# Shaping a minibinder against a Cytophagaceae ATP-binding protein

The target is an ATP-binding protein from Cytophagaceae: MHLILFIGIPGSGKSTFYFQHFFHTHMRVNLDMLRTRNRENRLLEFCFQTQMPLVVDNTNVQLEERKKYIDAAKQHKFKVSGYYFESSLQASLERNAKRTGKQQVSEKGLKAKYYQLQIPEKTEGFDELFYVRVQDNFTFDISPWKDEV

Starting minibinder: SIEIMNELKEKYGDFEVMEDDQELLGDLGDGIVEFFKKGKLTIESIKELYKEMREHAKEIAEKEYDEEKTEEILEDLKDNFEDAIEQAKEEQ

Computed backbone of the complex, before any changes:
Amino acid sequence: MHLILFIGIPGSGKSTFYFQHFFHTHMRVNLDMLRTRNRENRLLEFCFQTQMPLVVDNTNVQLEERKKYIDAAKQHKFKVSGYYFESSLQASLERNAKRTGKQQVSEKGLKAKYYQLQIPEKTEGFDELFYVRVQDNFTFDISPWKDEV
Amino acid sequence: SIEIMNELKEKYGDFEVMEDDQELLGDLGDGIVEFFKKGKLTIESIKELYKEMREHAKEIAEKEYDEEKTEEILEDLKDNFEDAIEQAKEEQ
């Protein structure tokens, strides 16, 4: 089975990408929707025990956060693929400013995630790692991970 | 107590940022459980920390948001503390 881990600041296109590529095939694990860590943990347990493919759609900007999901997936013999969403501060601020309601985050919160961002590395335990760039009109460019990124 | 409250605030950031970030609230909850496992917190001291953090969050949210959004923020804080208490009880 497959655990997909998204990595990116708010406004980098993660949830739109989930909806376009994984909505019909993968359980979405998203803390904004689940509201509590215990609900997240119970949903993860359900997915691992029942062999349900999943996407962890959180920002996951720090190594310690990613390690939790990667280690759990390895323990359950899930393949782990990472999708790093290009986290341009200016572009993400612009996209966030166009959002309404609960989808919009504060600029201070978005910047905090940006400055906390630790660029992923395949040595963290990813079986695959991809680079994702938002182009326009909800389109994405997906490329293989490069050593220097 | 106050010392532990200050450590948590320093490690997990300003409440202003926390209001917008369910991941940070989850991280705060994880930190509370970690301190509990280390014997630095009791269930009663976690409840006291909640009361103090709720008061601070309310003061900030009332300045920034309307009543409906303020209530949502406070409910999210409550849910995450109850979640942390539940996890702490399971570790006993």

Nothing here is measured in the laboratory: all structures and binding outcomes are computational predictions.

## Binder helices 2 and 3

What happens on mutating binder aspartate 20 to serine, aspartate 30 to glutamate and glutamate 72 to aspartate? Asp20 hydrogen-bonds to target Ser106, while the other two form salt bridges with target Arg37 and Lys102, respectively.

The mutant is computed to be favorable and becomes the reference, the design that new mutants build on and are compared with. Ser20 bonds to target Ser106 and touches Val105, Glu30 bonds to target Asn41, and Asp72 has no stable partner. Serine may fit this loop better, but its effect is not isolated.

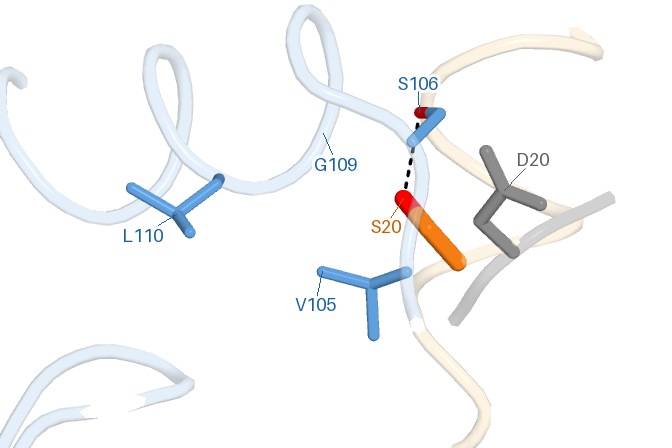
Aspartate 20 to serine near target Val105 and Ser106, with the old side chain gray, the new one orange and target residues blue. Only one of the repeated predictions is pictured each time, with dashes for its possible hydrogen bonds; the discussion ignores those that don't recur across predictions.

Binder Gln22 lies against target Leu31, Asp32 and Arg35, bonding to the arginine's backbone. Does glutamine 22 to lysine matter?

It is computed to be about neutral, so the reference stands. Lys22 bonds to the backbone of target Asp32 instead, perhaps an even trade.

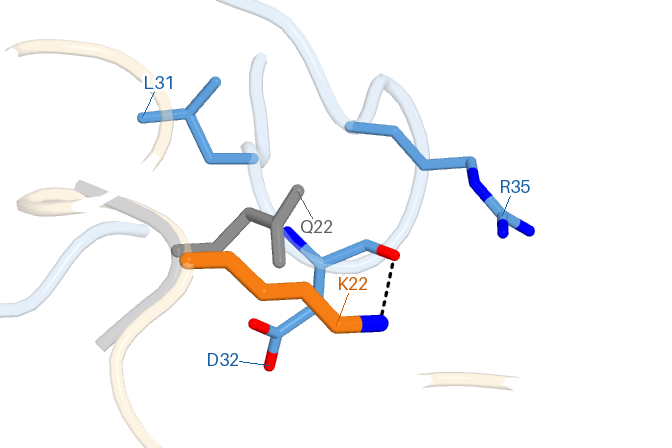
Glutamine 22 to lysine beside target Leu31, Asp32 and Arg35.

How do aspartate 14 to tyrosine, serine 20 to threonine and aspartate 27 to tryptophan fare? The binder aspartates pair with target Lys108 and Arg37, and the serine bonds to target Ser106.

Together they are computed to be unfavorable. Tyr14 touches target Ala112, Thr20 disengages, and Trp27 lies against target Arg37 and Glu65. The new packing probably fails to repay the lost polar contacts.

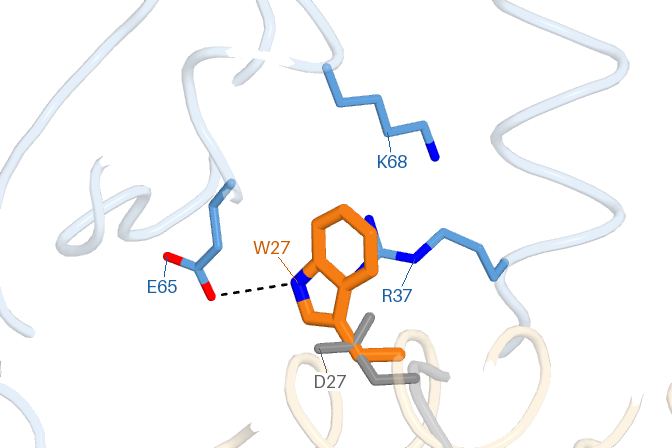
Aspartate 27 to tryptophan beside target Arg37, Glu65 and Lys68.

## Around target Arg35

Binder Gln22 and Asn80 bond to the backbone of target Arg35, and binder Asp76 pairs with target Arg35 and Lys102. What follows from glutamine 22 to glutamate, aspartate 76 to tyrosine and asparagine 80 to tyrosine?

The result is computed to be strongly unfavorable. The binder cannot be placed reliably, leaving no contacts to explain why.

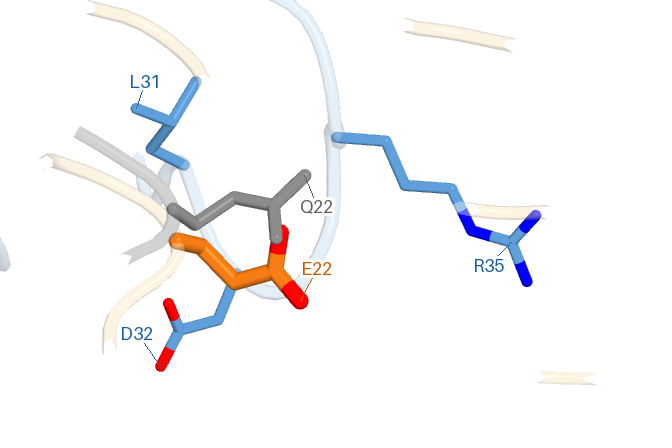
Glutamine 22 to glutamate with target Leu31, Asp32 and Arg35.

What about aspartate 76 to asparagine alone, at the binder acid shared by target Arg35 and Lys102?

This mutation is computed to be favorable and is kept. Asn76 rests against target Arg35 and hydrogen-bonds to it. Binder Lys69 gains a bond to the backbone of target Lys102, and binder Asp79 pairs with target Arg39. One less charge may help this acid-rich helix settle.

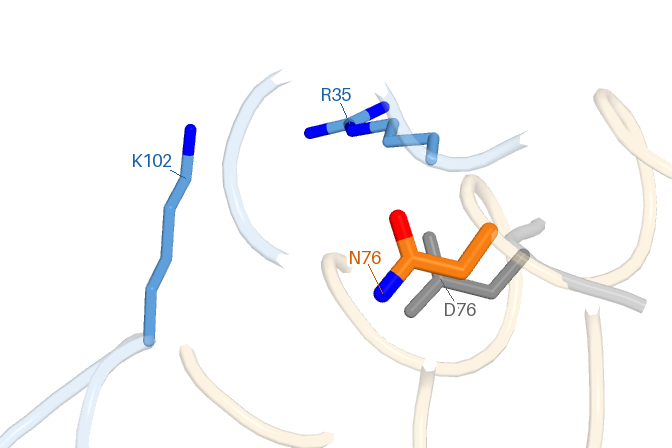
Aspartate 76 to asparagine near target Arg35 and Lys102.

## The target helix carrying Arg37 and Asn38

Binder Gln87 touches target Asn38, and binder Glu90 grazes target Arg42. What do glutamine 87 to asparagine and glutamate 90 to arginine do?

The pair is computed to be unfavorable. The shorter Asn87 loses its contact, and Arg90 brings positive charge near target Arg42. Either could be responsible.

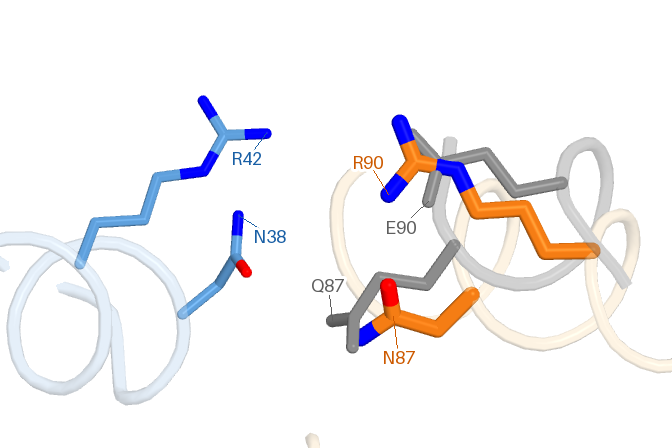
Glutamine 87 to asparagine and glutamate 90 to arginine near target Asn38 and Arg42.

How does the binder respond to aspartate 27 to tyrosine, glutamate 30 to aspartate and asparagine 76 to aspartate? The old residues make polar contacts with target Arg37, Asn41 and Arg35, respectively.

This mutant is computed to be highly unfavorable. Asp30 and Asp76 regain their original salt bridges, but Tyr27 only stacks against target Arg37 while bonding to Glu65, and the recent gains at binder Lys69 and Asp79 vanish. Those losses may outweigh the restored pairs.

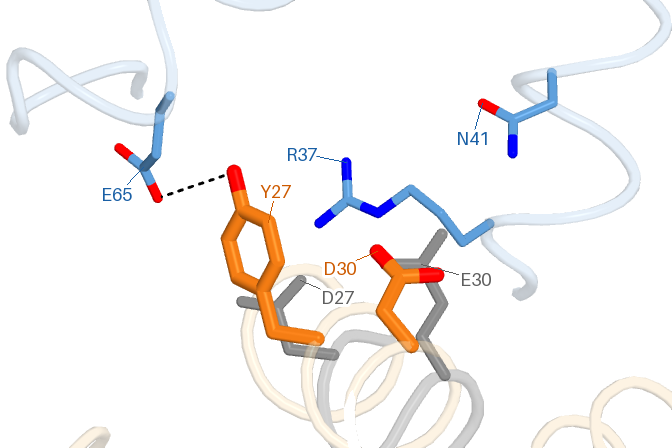
Aspartate 27 to tyrosine and glutamate 30 to aspartate near target Arg37, Asn41 and Glu65.

## The target stretch from Leu31 to Arg39

What comes of glutamine 22 to tyrosine, glycine 26 to alanine and glutamate 48 to lysine? Binder Gln22 touches target Leu31, Asp32 and Arg35, Gly26 just brushes target Arg37, and Glu48 has no lasting target contact.

Computed to be favorable, this mutant becomes the reference. Tyr22 leans on target Asp32, Ala26 nestles against target Leu31 and Thr36, and Lys48 stays unengaged. The alanine methyl plausibly fills a small gap, though the credit cannot be divided.

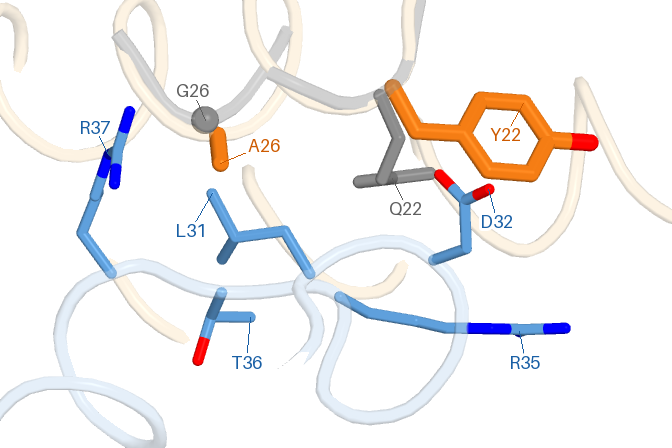
Glutamine 22 to tyrosine and glycine 26 to alanine near target Leu31, Asp32 and Thr36.

Binder Glu19 has no regular target partner, while Asp79 now pairs with target Arg35. What is the effect of glutamate 19 to phenylalanine with aspartate 79 to glutamate?

The combination is computed to be favorable, and both mutations carry forward. Phe19 finds no partner either. Glu79 lies along target Arg35 and pairs with Arg39, suggesting that extra reach helps, although Phe19 could contribute indirectly.

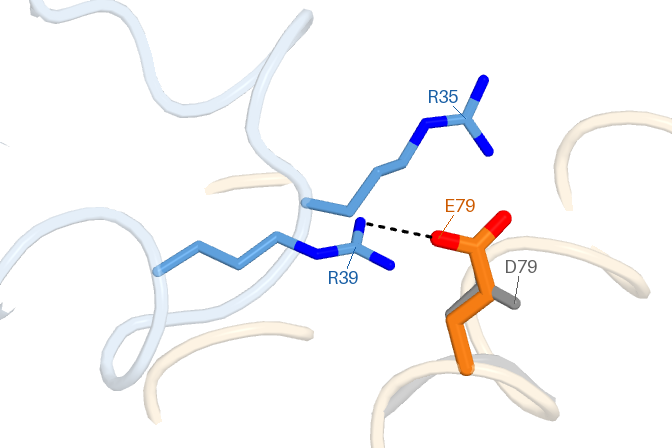
Aspartate 79 to glutamate beside target Arg35 and Arg39.

## The target loops at Ser106 and Arg35

How do tyrosine 22 to arginine and lysine 69 to tyrosine compare with the reference? Binder Tyr22 touches target Asp32, and Lys69 bonds to the target backbone at Lys102 and Gln104.

They are computed to be unfavorable. Tyr69 keeps only the bond to target Gln104. Arg22 reaches the backbone of target Lys102 but sits near target Arg35, so repulsion and a looser hold on the loop are both possible causes.

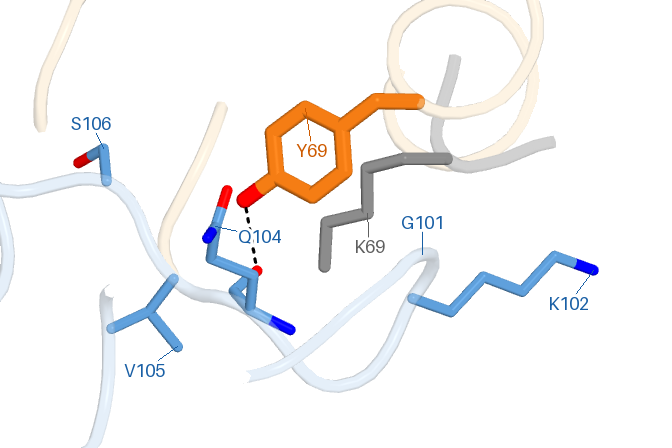
Lysine 69 to tyrosine near target Gly101, Lys102 and Gln104.

Binder Ser20, Tyr22 and Asn80 contact target Ser106, Asp32 and the Arg35 backbone, respectively. What happens with serine 20 to tyrosine, tyrosine 22 to proline and asparagine 80 to tyrosine?

The effect is computed to be strongly unfavorable. Each new residue touches the same partner, but the hydrogen bonds from positions 20 and 80 disappear. That loss may matter, and proline may also disturb helix 3.

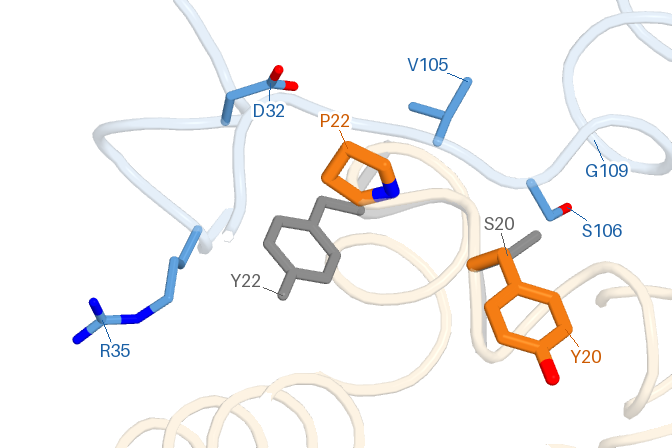
Serine 20 to tyrosine and tyrosine 22 to proline near target Asp32, Arg35 and Ser106.

What of serine 20 to glycine with asparagine 76 to aspartate, where the binder meets target Ser106 and Arg35?

This is computed to be roughly neutral, and the reference is retained. Gly20 only skims target Gln104, while Asp76 forms a salt bridge with target Arg35. New contacts from binder Tyr65 and Asp66 may offset the missing serine bond.

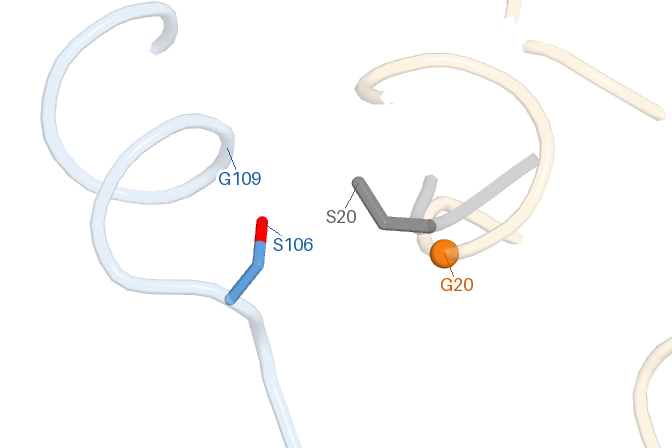
Serine 20 to glycine near target Ser106 and Gly109.

Binder Glu79 touches target Arg35 and pairs with Arg39. How does glutamate 79 to tyrosine fare?

On its own, it is computed to be unfavorable. Tyr79 preserves the packing but not the salt bridge, which suggests that charge matters here.

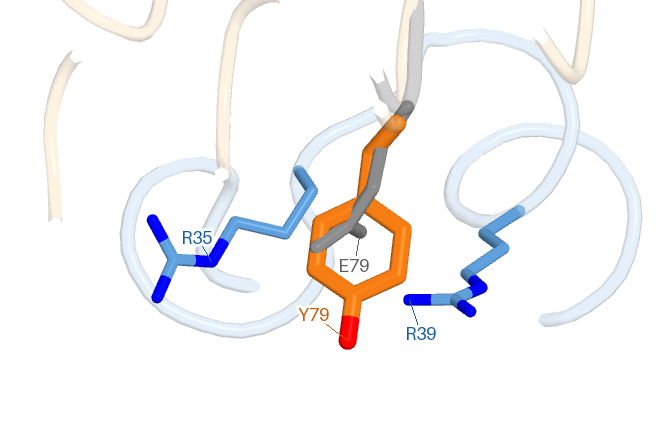
Glutamate 79 to tyrosine beside target Arg35 and Arg39.

What results from serine 20 to glutamine, aspartate 27 to glutamate and aspartate 72 to tyrosine? The binder serine bonds to target Ser106, and the aspartates pair with target Arg37 and Arg35.

The set is computed to be very unfavorable. Glu27 keeps its salt bridge, but Gln20 hardly reaches target Ser106, and Tyr72 meets target Arg35 and Lys102 without a complementary charge. Lost polar contacts are a likely cause.

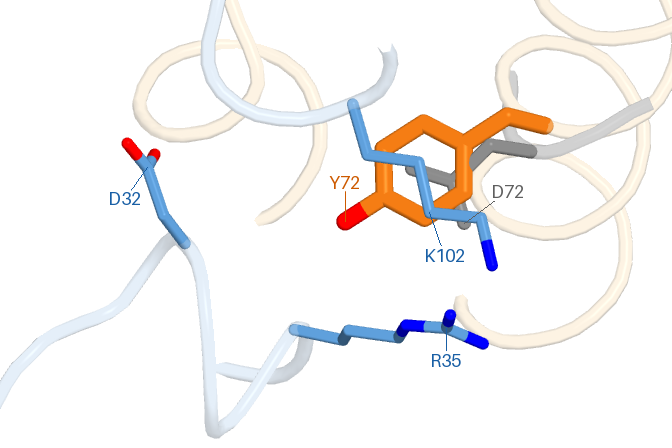
Aspartate 72 to tyrosine near target Asp32, Arg35 and Lys102.

## Binder helices 3 and 5

Binder Glu23 fits against target Leu31 and Asn58, bonds to Thr59 and pairs with Lys113. Binder Asp27 and Asn76 meet target Arg37 and Arg35. What do glutamate 23 to valine, aspartate 27 to glutamate and asparagine 76 to tryptophan do?

They are computed to be strongly unfavorable. Glu27 still pairs with target Arg37 and Trp76 spreads over target Leu31, Asp32 and Arg35, but Val23 touches only target Leu31. Losing the Glu23 network probably contributes.

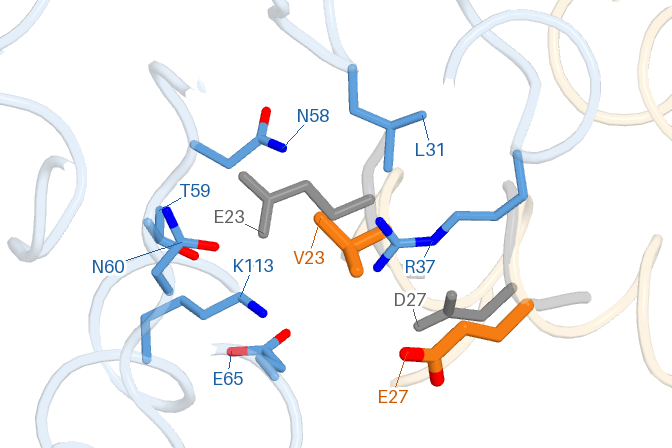
Glutamate 23 to valine and aspartate 27 to glutamate near target Arg37, Thr59 and Lys113.

What about glutamate 23 to phenylalanine, alanine 26 to glutamine and lysine 69 to serine? Binder Glu23 holds that same network, Ala26 touches target Leu31 and Thr36, and Lys69 grips the target's Lys102 loop.

The mutant is computed to be highly unfavorable. The binder shifts, Phe23 and Ser69 lose steady contact, and Gln26 presses against target Leu31 and Arg35 through Arg37. Lost anchors or crowding could explain the movement.

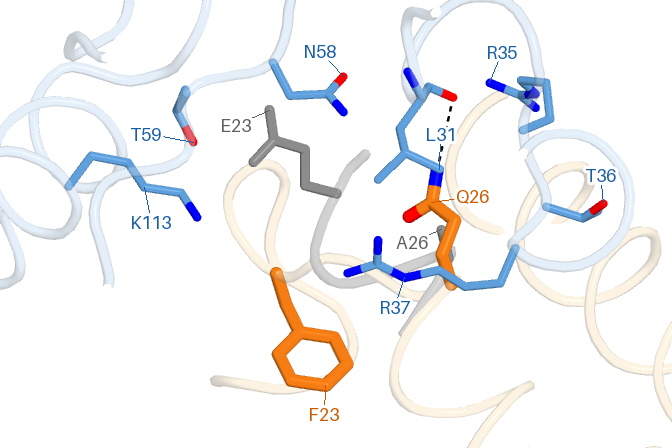
Glutamate 23 to phenylalanine and alanine 26 to glutamine near target Leu31, Thr36 and Thr59.

Binder Glu64 has no stable target partner, while Asn76 touches target Arg35 and Asn80 bonds to its backbone. How do glutamate 64 to proline, asparagine 76 to tyrosine and asparagine 80 to serine fare?

Jointly they are computed to be very unfavorable. Pro64 stays unengaged, Tyr76 bonds to the backbone of target Asp32, and Ser80 scarcely reaches target Arg35. Binder Tyr65, Glu68 and Lys69 lose contacts, perhaps because proline or the bulky tyrosine displaces that segment.

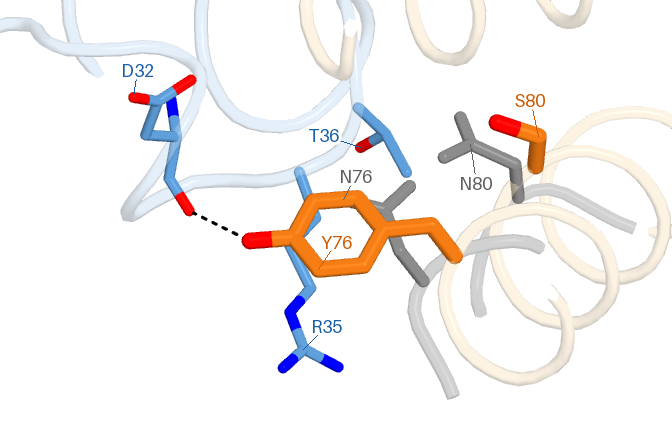
Asparagine 76 to tyrosine and asparagine 80 to serine near target Asp32, Arg35 and Thr36.

## The whole interface

The best design is the reference established by glutamate 19 to phenylalanine and aspartate 79 to glutamate. It also carries Ser20, Tyr22, Ala26, Glu30, Lys48, Asp72 and Asn76. It is computed to be far more favorable than the start, with a confidently predicted interface.

Its sequence: SIEIMNELKEKYGDFEVMFSDYELLADLGEGIVEFFKKGKLTIESIKKLYKEMREHAKEIAEKEYDEEKTEDILENLKENFEDAIEQAKEEQ

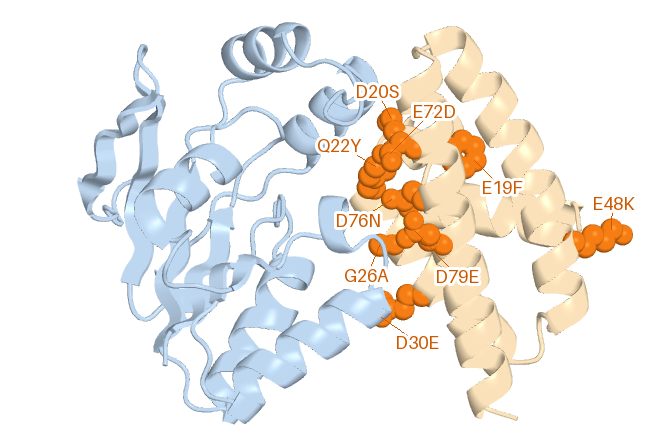
The final complex, with the target pale blue, the binder pale orange and side chains that differ from the start as orange spheres.

The predictions favor binder acids that meet the target's basic residues: Asp14 and Glu16 for target Lys108, Asp21 and Glu23 for target Lys113, Asp27 for target Arg37, Asp72 for target Arg35, and Glu79 for target Arg39. More charge is not always preferred, as neutral asparagine at binder position 76 shows.

They also favor small binder residues at 20 and 26, and hydrogen bonds to the target backbone from Glu23, Lys69 and Asn80. Binder position 22 accommodates glutamine, lysine or tyrosine.

The predictions disfavor replacing binder acids at 23, 27, 72 or 79 with hydrophobic or aromatic residues, adding bulk at 20, 76 or 80, and placing arginine beside target arginines. Most of these cautions rest on combined mutations, so the clearest predicted preferences are an amide over an acid at 76 and an acid over tyrosine at 79.